Client: My target is dephospho-CoA kinase from Aerococcus, the enzyme that completes coenzyme A synthesis. The site is mostly helical, with hydrophobic patches among many charged residues.

The target sequence is: MTFHLGLTGSIATGKSSVSQHLKALGYPIVDADLGSRAVVEPGQPGLEAIRELFGEDYIFPNQTINRKKLGQLIFADDQARQQLNQALQPHIRQWISQETQAYEEAGHRLVVLDIPLLYEEGYQEICDQVMVVYCSESTQLDRLMARDQLSEAEAFQRICSQISIERKAEWADVLIDNGRDLGYTFQQVDAWLAISGFSPNPVAE

My starting 67-residue minibinder is: MLSEEQKEFAKEAYSSYADYRIERYGTPFINLSFLEEKINDELYEKMKKFFKEKPEEFFLYLDFLQD

The predicted pose of the binder on its target:
């Protein structure tokens, strides 16, 4: 039986550092971002969903997406963006299921489902546990202000536009504190792996 | 051609996205030329609003559209 670990966080909490750490330890990562691109490749059901939703003008003759035209639409039109998300999510979910099953069939005991908007899109329902990479909202604010050259008010507004990290921390099965140095963060991940019986990891091939 | 205001937004968005790319993929490489071309004032304001309101979602769609 393969354990499905959901991995998520919120803006500026450092989830990707934890994902990269788990990958370096040899655990398989099912990356939802890769899934979103895979489902719209030629011959994939997401491409057909885009054709039905927006029309032939959004697809080149070689059956690739006109990314320039699609980008101009979905970055300017919230409704079109929501329609695209709703159309693609079933295919992304199926892709995640297929990738996870392949790792299970290959004998992996743990699969990491790396999903940025895990709670927002309801993916907790397919996870055995959810690991949330946490830092305080004040640390998120500081990181956003430094990274994006934003005022405090603008950075705070961005944090509030997602489900708050404090709310995700309440829902988390595993909380990883990334408010200090990365060594501290990785010690917590490694401790969870050991306590849960997944460490040491057999070398994955 | 980008106006000076659009160039400032593009610079801020580029810097933020490059940092996100380094964190997630270990590289700042970006190929999103459509953001630097043919952006009128109306489109610019809508993109700026999207980025300010939902920056993580904004970056996820940039990754989806990366050439």
């Amino acid at each position: 039986m393969t354990f499905h670990l959901g991995l998520t966080g919120s803006i500026a909490t450092g989830k990707s550092s934890v994902s990269q750490h788990l990958k370096a330890l040899g655990y398989p990562i099912v990356d939802a971002d890769l899934g979103s691109r895979a489902v719209v490749e030629p011959g994939q059901p997401g491409l057909e969903a885009i054709r039905e939703l927006f029309g032939e003008d959004y697809i080149f003759p070689n059956q690739t997406i006109n990314r320039k035209k699609l980008g101009q639409l979905i970055f300017a039109d919230d409704q079109a963006r929501q329609q695209l998300n709703q159309a693609l999510q079933p295919h992304i979910r199926q892709w995640i299921s297929q990738e996870t099953q392949a790792y299970e069939e290959a004998g992996h005991r743990l699969v990491v489902l790396d999903i940025p908007l895990l709670y927002e899109e309801g993916y907790q329902e397919i996870c055995d546990q959810v690991m949330v990479v946490y830092c305080s909202e004040s640390t998120q604010l500081d990181r956003l202000m430094a990274r994006d050259q934003l005022s405090e008010a603008e950075a705070f507004q961005r944090i509030c536009s997602q489900i708050s990290i404090e709310r995700k921390a309440e829902w988390a099965d595993v909380l990883i504190d990334n408010g200090r140095d990365l060594g501290y963060t990785f010690q917590q991940v490694d401790a969870w792996l050991a306590i849960s019986g997944f460490s040491p990891n057999p070398v994955a091939e | 051609m980008l106006s000076e205001e659009q160039k400032e937004f593009a610079k801020e968005a580029y810097s933020s996205y490059a940092d996100y790319r380094i964190e997630r993929y270990g590289t700042p490489f970006i190929n999103l030329s459509f953001l630097e071309e043919k952006i009128n004032d109306e489109l610019y304001e809508k993109m700026k609003k999207f980025f300010k309101e939902k920056p993580e979602e904004f970056f996820l769609y940039l990754d989806f559209l990366q050439d």

Consultant: Every structure here is a computer model, and each effect on binding is predicted from those models, not measured.

Client: What does Phe34Gln do in the binder's second helix?

Consultant: Computed binding goes down sharply. Phe34 lies against the target's Lys68, Gly71 and Phe75, and the mutant has no reliable placement. Polar glutamine probably cannot replace the ring's hydrophobic packing.

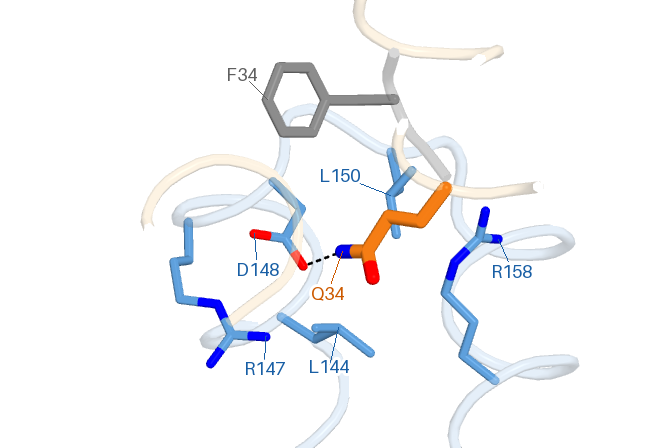
Phe34Gln is overlaid on the mutant's pose near target Arg147, Asp148 and Arg158, with the old side chain gray, the new orange and the target blue. Each close-up shows one of several predicted models, with close polar atoms joined by dashes; some don't hold up in repeat predictions, and the text doesn't count them.

Client: And Met47Trp, in the third helix?

Consultant: It is predicted to be very harmful. Met47 rests on target Phe75, and with tryptophan the binding mode becomes uncertain. The rigid double ring may be too bulky where flexible methionine fits.

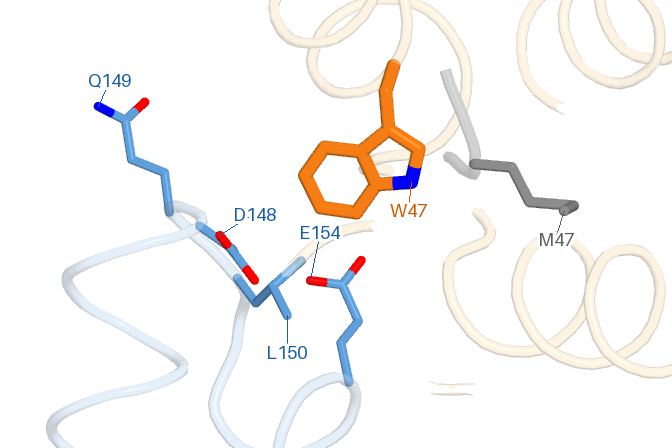
Met47Trp is overlaid on the mutant's pose near target Asp148, Leu150 and Glu154.

Client: What about Glu12Asn/Leu60Lys?

Consultant: Computed binding goes up, and this mutant becomes the working design. In the fourth helix, Leu60 touches target Pro116 and Leu117, whereas Lys60 forms a salt bridge with target Glu121. Elsewhere, binder Phe34 gains contact with target Gln72, binder Tyr25 loses its hydrogen bond to target Asp33, and binder Asp19 nears the like-charged target Asp148. Position 12 makes no lasting contact either way, so the bridge is the likelier cause, though neither mutation is tested alone.

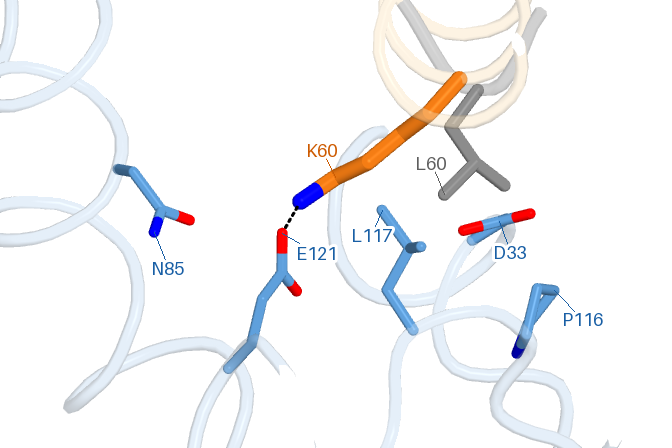
Leu60Lys is shown with target Pro116, Leu117 and Glu121.

Client: How does Met47Ala/Pro55Ser compare with that working design?

Consultant: Predicted binding falls steeply. Met47 covers target Phe75, and Pro55, in the fourth helix, meets target Arg158. The mutant has no dependable pose. Lost nonpolar packing is plausible, but either mutation could be responsible.

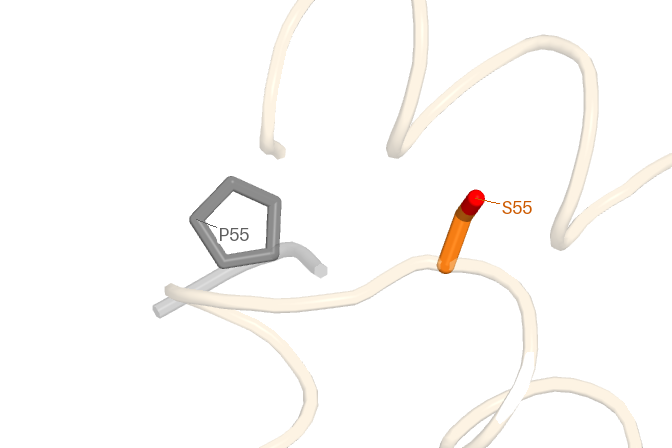
Pro55Ser is shown with the binders superimposed.

Client: What happens with Glu23Thr/Glu53Leu?

Consultant: The pair is predicted to do great harm. Glu23, in the first helix, makes a salt bridge with target Arg147 and a backbone hydrogen bond to target Ser16, while Glu53 only grazes target Ser161. The mutant's contacts are uncertain, but neutral threonine cannot keep the bridge.

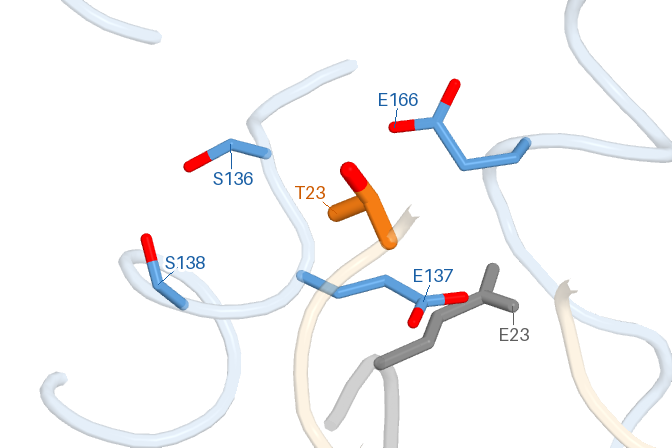
Glu23Thr is overlaid on the mutant's pose near target Ser136, Glu137 and Glu166.

Client: And Ser16Tyr/Leu43Phe?

Consultant: Computed binding goes down. Binder Ser16 brushes target Asp148, and Leu43, in the third helix, sits against target Gln72 and Ala76. The larger rings may crowd these spots, but the mutant's placement is too doubtful to tell.

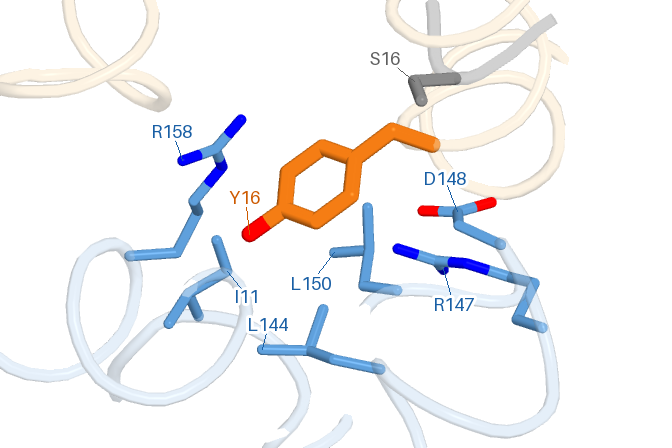
Ser16Tyr is shown with target Ile11, Asp148 and Arg158.

Client: What does Phe34Arg do?

Consultant: It lowers predicted binding greatly. The ring's contacts with target Lys68, Gly71, Gln72 and Phe75 give way to an unresolved arrangement. As with glutamine, lost hydrophobic packing is the likely cost, and target Lys68 may also repel arginine.

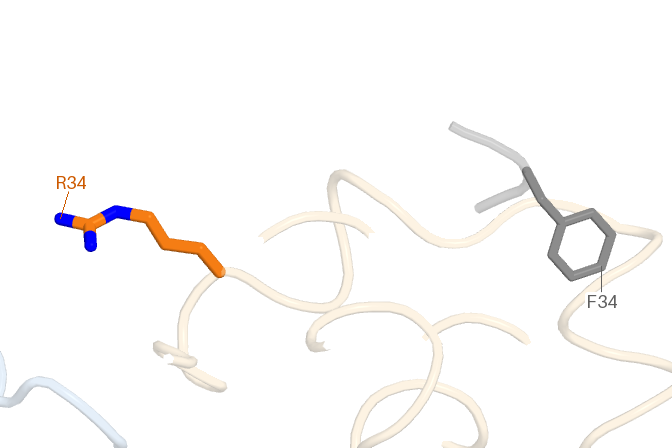
Phe34Arg is shown with the binders superimposed.

Client: How about Glu53Leu/Phe64Val?

Consultant: Modelled binding drops a long way. Phe64, in the fourth helix, nestles among target Ser36, Arg37, Val40 and Leu88, and no trustworthy complex emerges for the mutant. Valine may be too short to fill that space, though Glu53Leu could contribute.

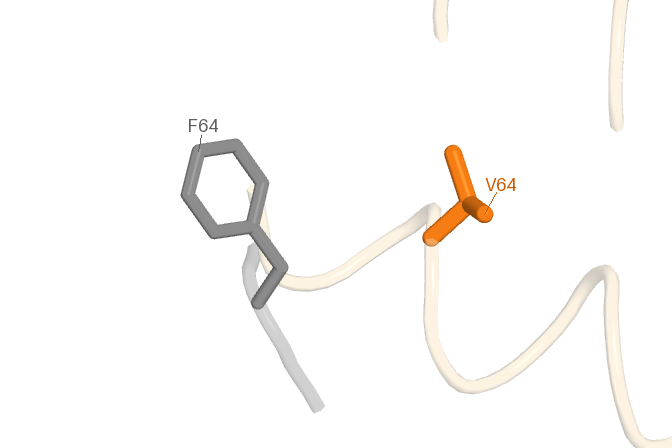
Phe64Val is shown with the binders superimposed.

Client: And Lys38Ile, in the second helix?

Consultant: It is predicted to be very helpful and joins the working design. Lys38 has no stable partner, but Ile38 settles against target Lys68, Gly71, Gln72 and Phe75. Binder Phe34 gives up the last three and gains target Arg67. Isoleucine probably suits this patch by adding compact hydrophobic surface and removing a positive charge near target Lys68.

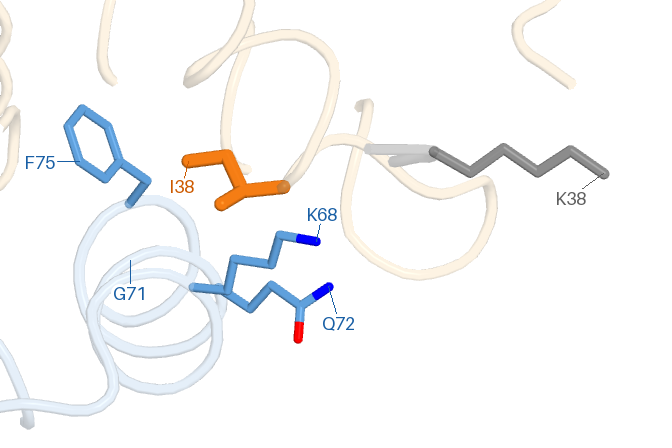
Lys38Ile is overlaid on the mutant's pose with target Lys68, Gly71, Gln72 and Phe75.

Client: From there, what does Leu62Phe do?

Consultant: Computed binding goes down heavily. Leu62 touches target Phe75 from the fourth helix, and the mutant cannot be placed with confidence. Several binder side chains already surround that ring, so another aromatic may not fit.

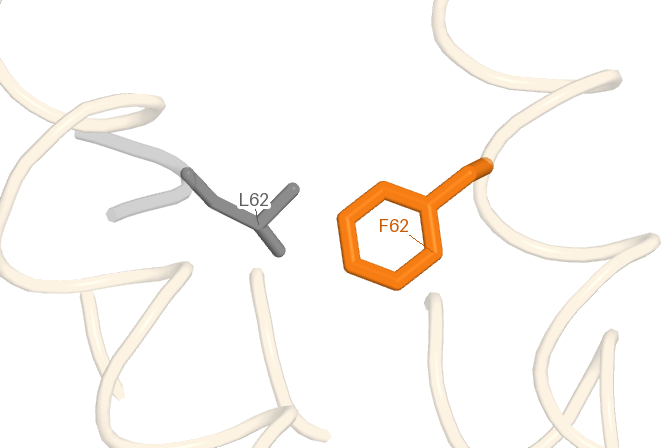
Leu62Phe is shown with the binders superimposed.

Client: What about Ser16Ala, in the first helix?

Consultant: It is predicted to be harmless but no help, so the working design keeps serine. Binder Ser16 has no persistent contact here, and alanine only skims target Arg158, so little seems at stake.

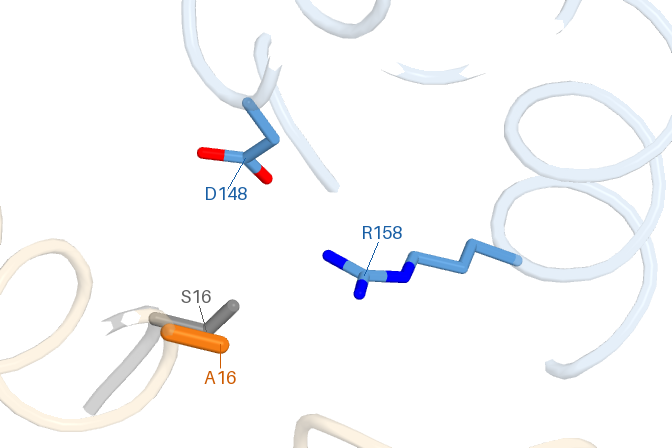
Ser16Ala is shown with target Asp148 and Arg158.

Client: And Asp19Ser/Phe64Tyr?

Consultant: Predicted binding goes far down. Ser19 replaces a like-charge encounter with target Asp148 by a hydrogen bond and touches target Arg147, while binder Ser16 bonds to target Arg158. Tyr64 keeps target Ser36 and Leu88 and hydrogen-bonds to Asn85, but loses packing with target Arg37 and Val40 and backbone bonds to Arg37 and Arg67. Those losses may outweigh the new bonds.

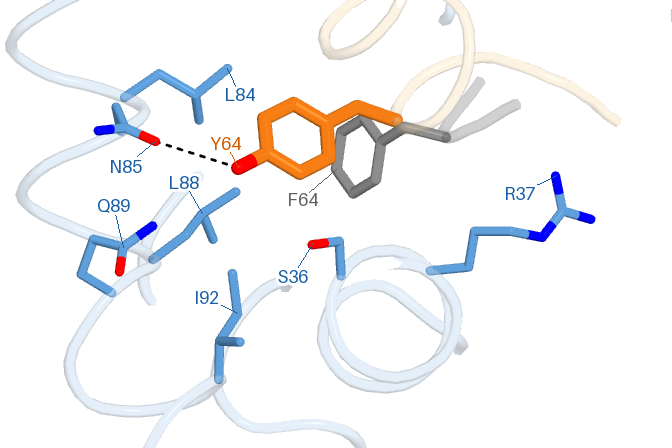
Phe64Tyr is shown with target Ser36, Arg37, Asn85 and Leu88.

Client: What does Phe64Tyr do alone?

Consultant: By itself it is also predicted to be very harmful. Tyr64 touches and hydrogen-bonds to target Ser36 and retains the backbone bond to Arg67, but leaves target Arg37, Val40 and Leu88. Binder Arg24 also loses its salt bridges with target Asp31 and Asp114. The pocket apparently accommodates the added hydroxyl poorly.

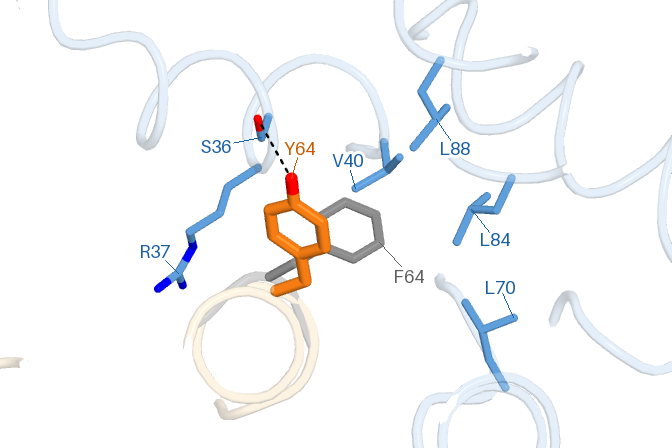
Phe64Tyr is shown with target Ser36, Arg37, Val40 and Leu88.

Client: How does Glu23Leu fare?

Consultant: Computed binding declines sharply. Leucine preserves the backbone hydrogen bond to target Ser16 but forfeits the salt bridge with target Arg147, suggesting that the negative charge matters.

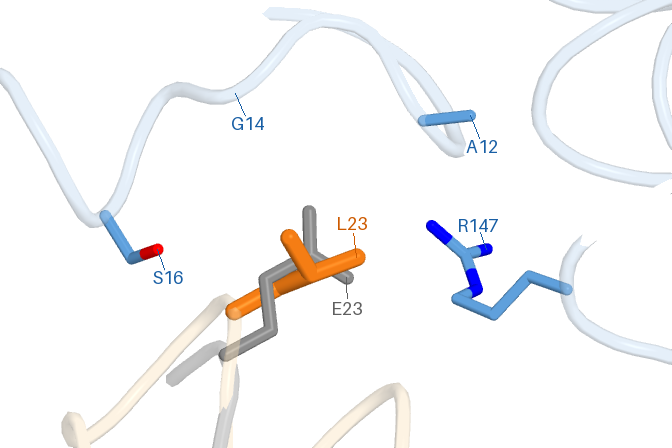
Glu23Leu is shown with target Gly14, Ser16 and Arg147.

Client: And Pro55Trp/Lys60Asn?

Consultant: Together they take predicted binding down steeply. Pro55 leans on target Arg158 and Lys60 pairs with target Glu121, while the mutant's position is unclear. Tryptophan adds bulk and asparagine removes the charge, and either could explain the result.

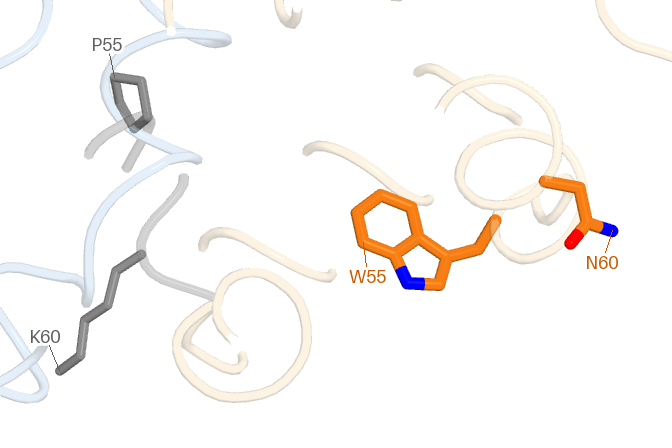
Pro55Trp/Lys60Asn is shown with the binders superimposed.

Client: What about Arg24Asp/Leu65Trp?

Consultant: This mutant is predicted to be severely harmful. Arg24, in the first helix, forms salt bridges with target Asp31, Asp33 and Asp114. Leu65, in the fourth, fits against target Leu70, Ile74 and Phe75. Aspartate would likely be repelled and tryptophan crowded, but there is no reliable pose, and their effects cannot be separated.

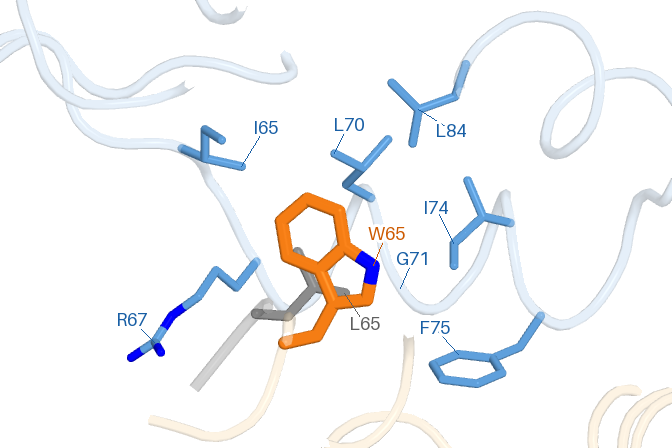
Leu65Trp is shown with target Arg67, Leu70, Ile74 and Phe75.

Client: Which design ranks highest overall?

Consultant: The one carrying Glu12Asn/Lys38Ile/Leu60Lys. Its computed binding is far above the starting design's, and its interface is modelled with confidence.

Its sequence is: MLSEEQKEFAKNAYSSYADYRIERYGTPFINLSFLEEIINDELYEKMKKFFKEKPEEFFKYLDFLQD

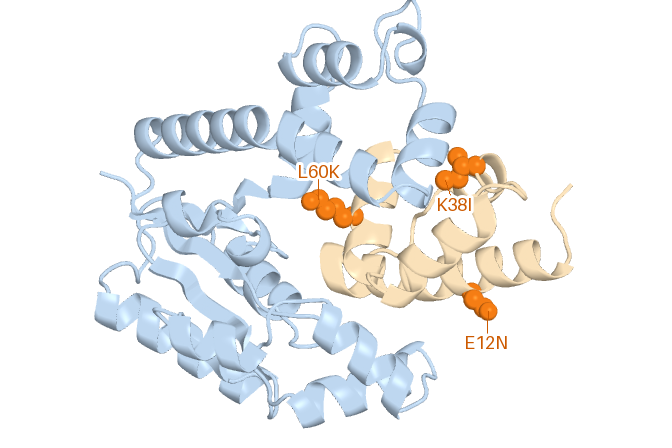
The whole complex shows the target in pale blue and the binder in pale orange, with Asn12, Ile38 and Lys60 as orange spheres.

Client: So what does this target want from a binder?

Consultant: The predictions favor a hydrophobic cluster around target Phe75, made of binder Ile38, Met47, Leu62 and Leu65 with the untested Phe50, Phe58 and Tyr61. They also favor phenylalanine at binder position 34 beside that cluster, and at 64 against target Val40 and Leu88. Around these, they prefer complementary charges: binder Glu23 for target Arg147 and, on evidence from paired mutations, binder Lys60 for target Glu121 and binder Arg24 for the target's aspartates.

They argue against polar residues at binder position 34, larger rings at 47 or 62, a hydroxyl at 64, and losing the charge at 23.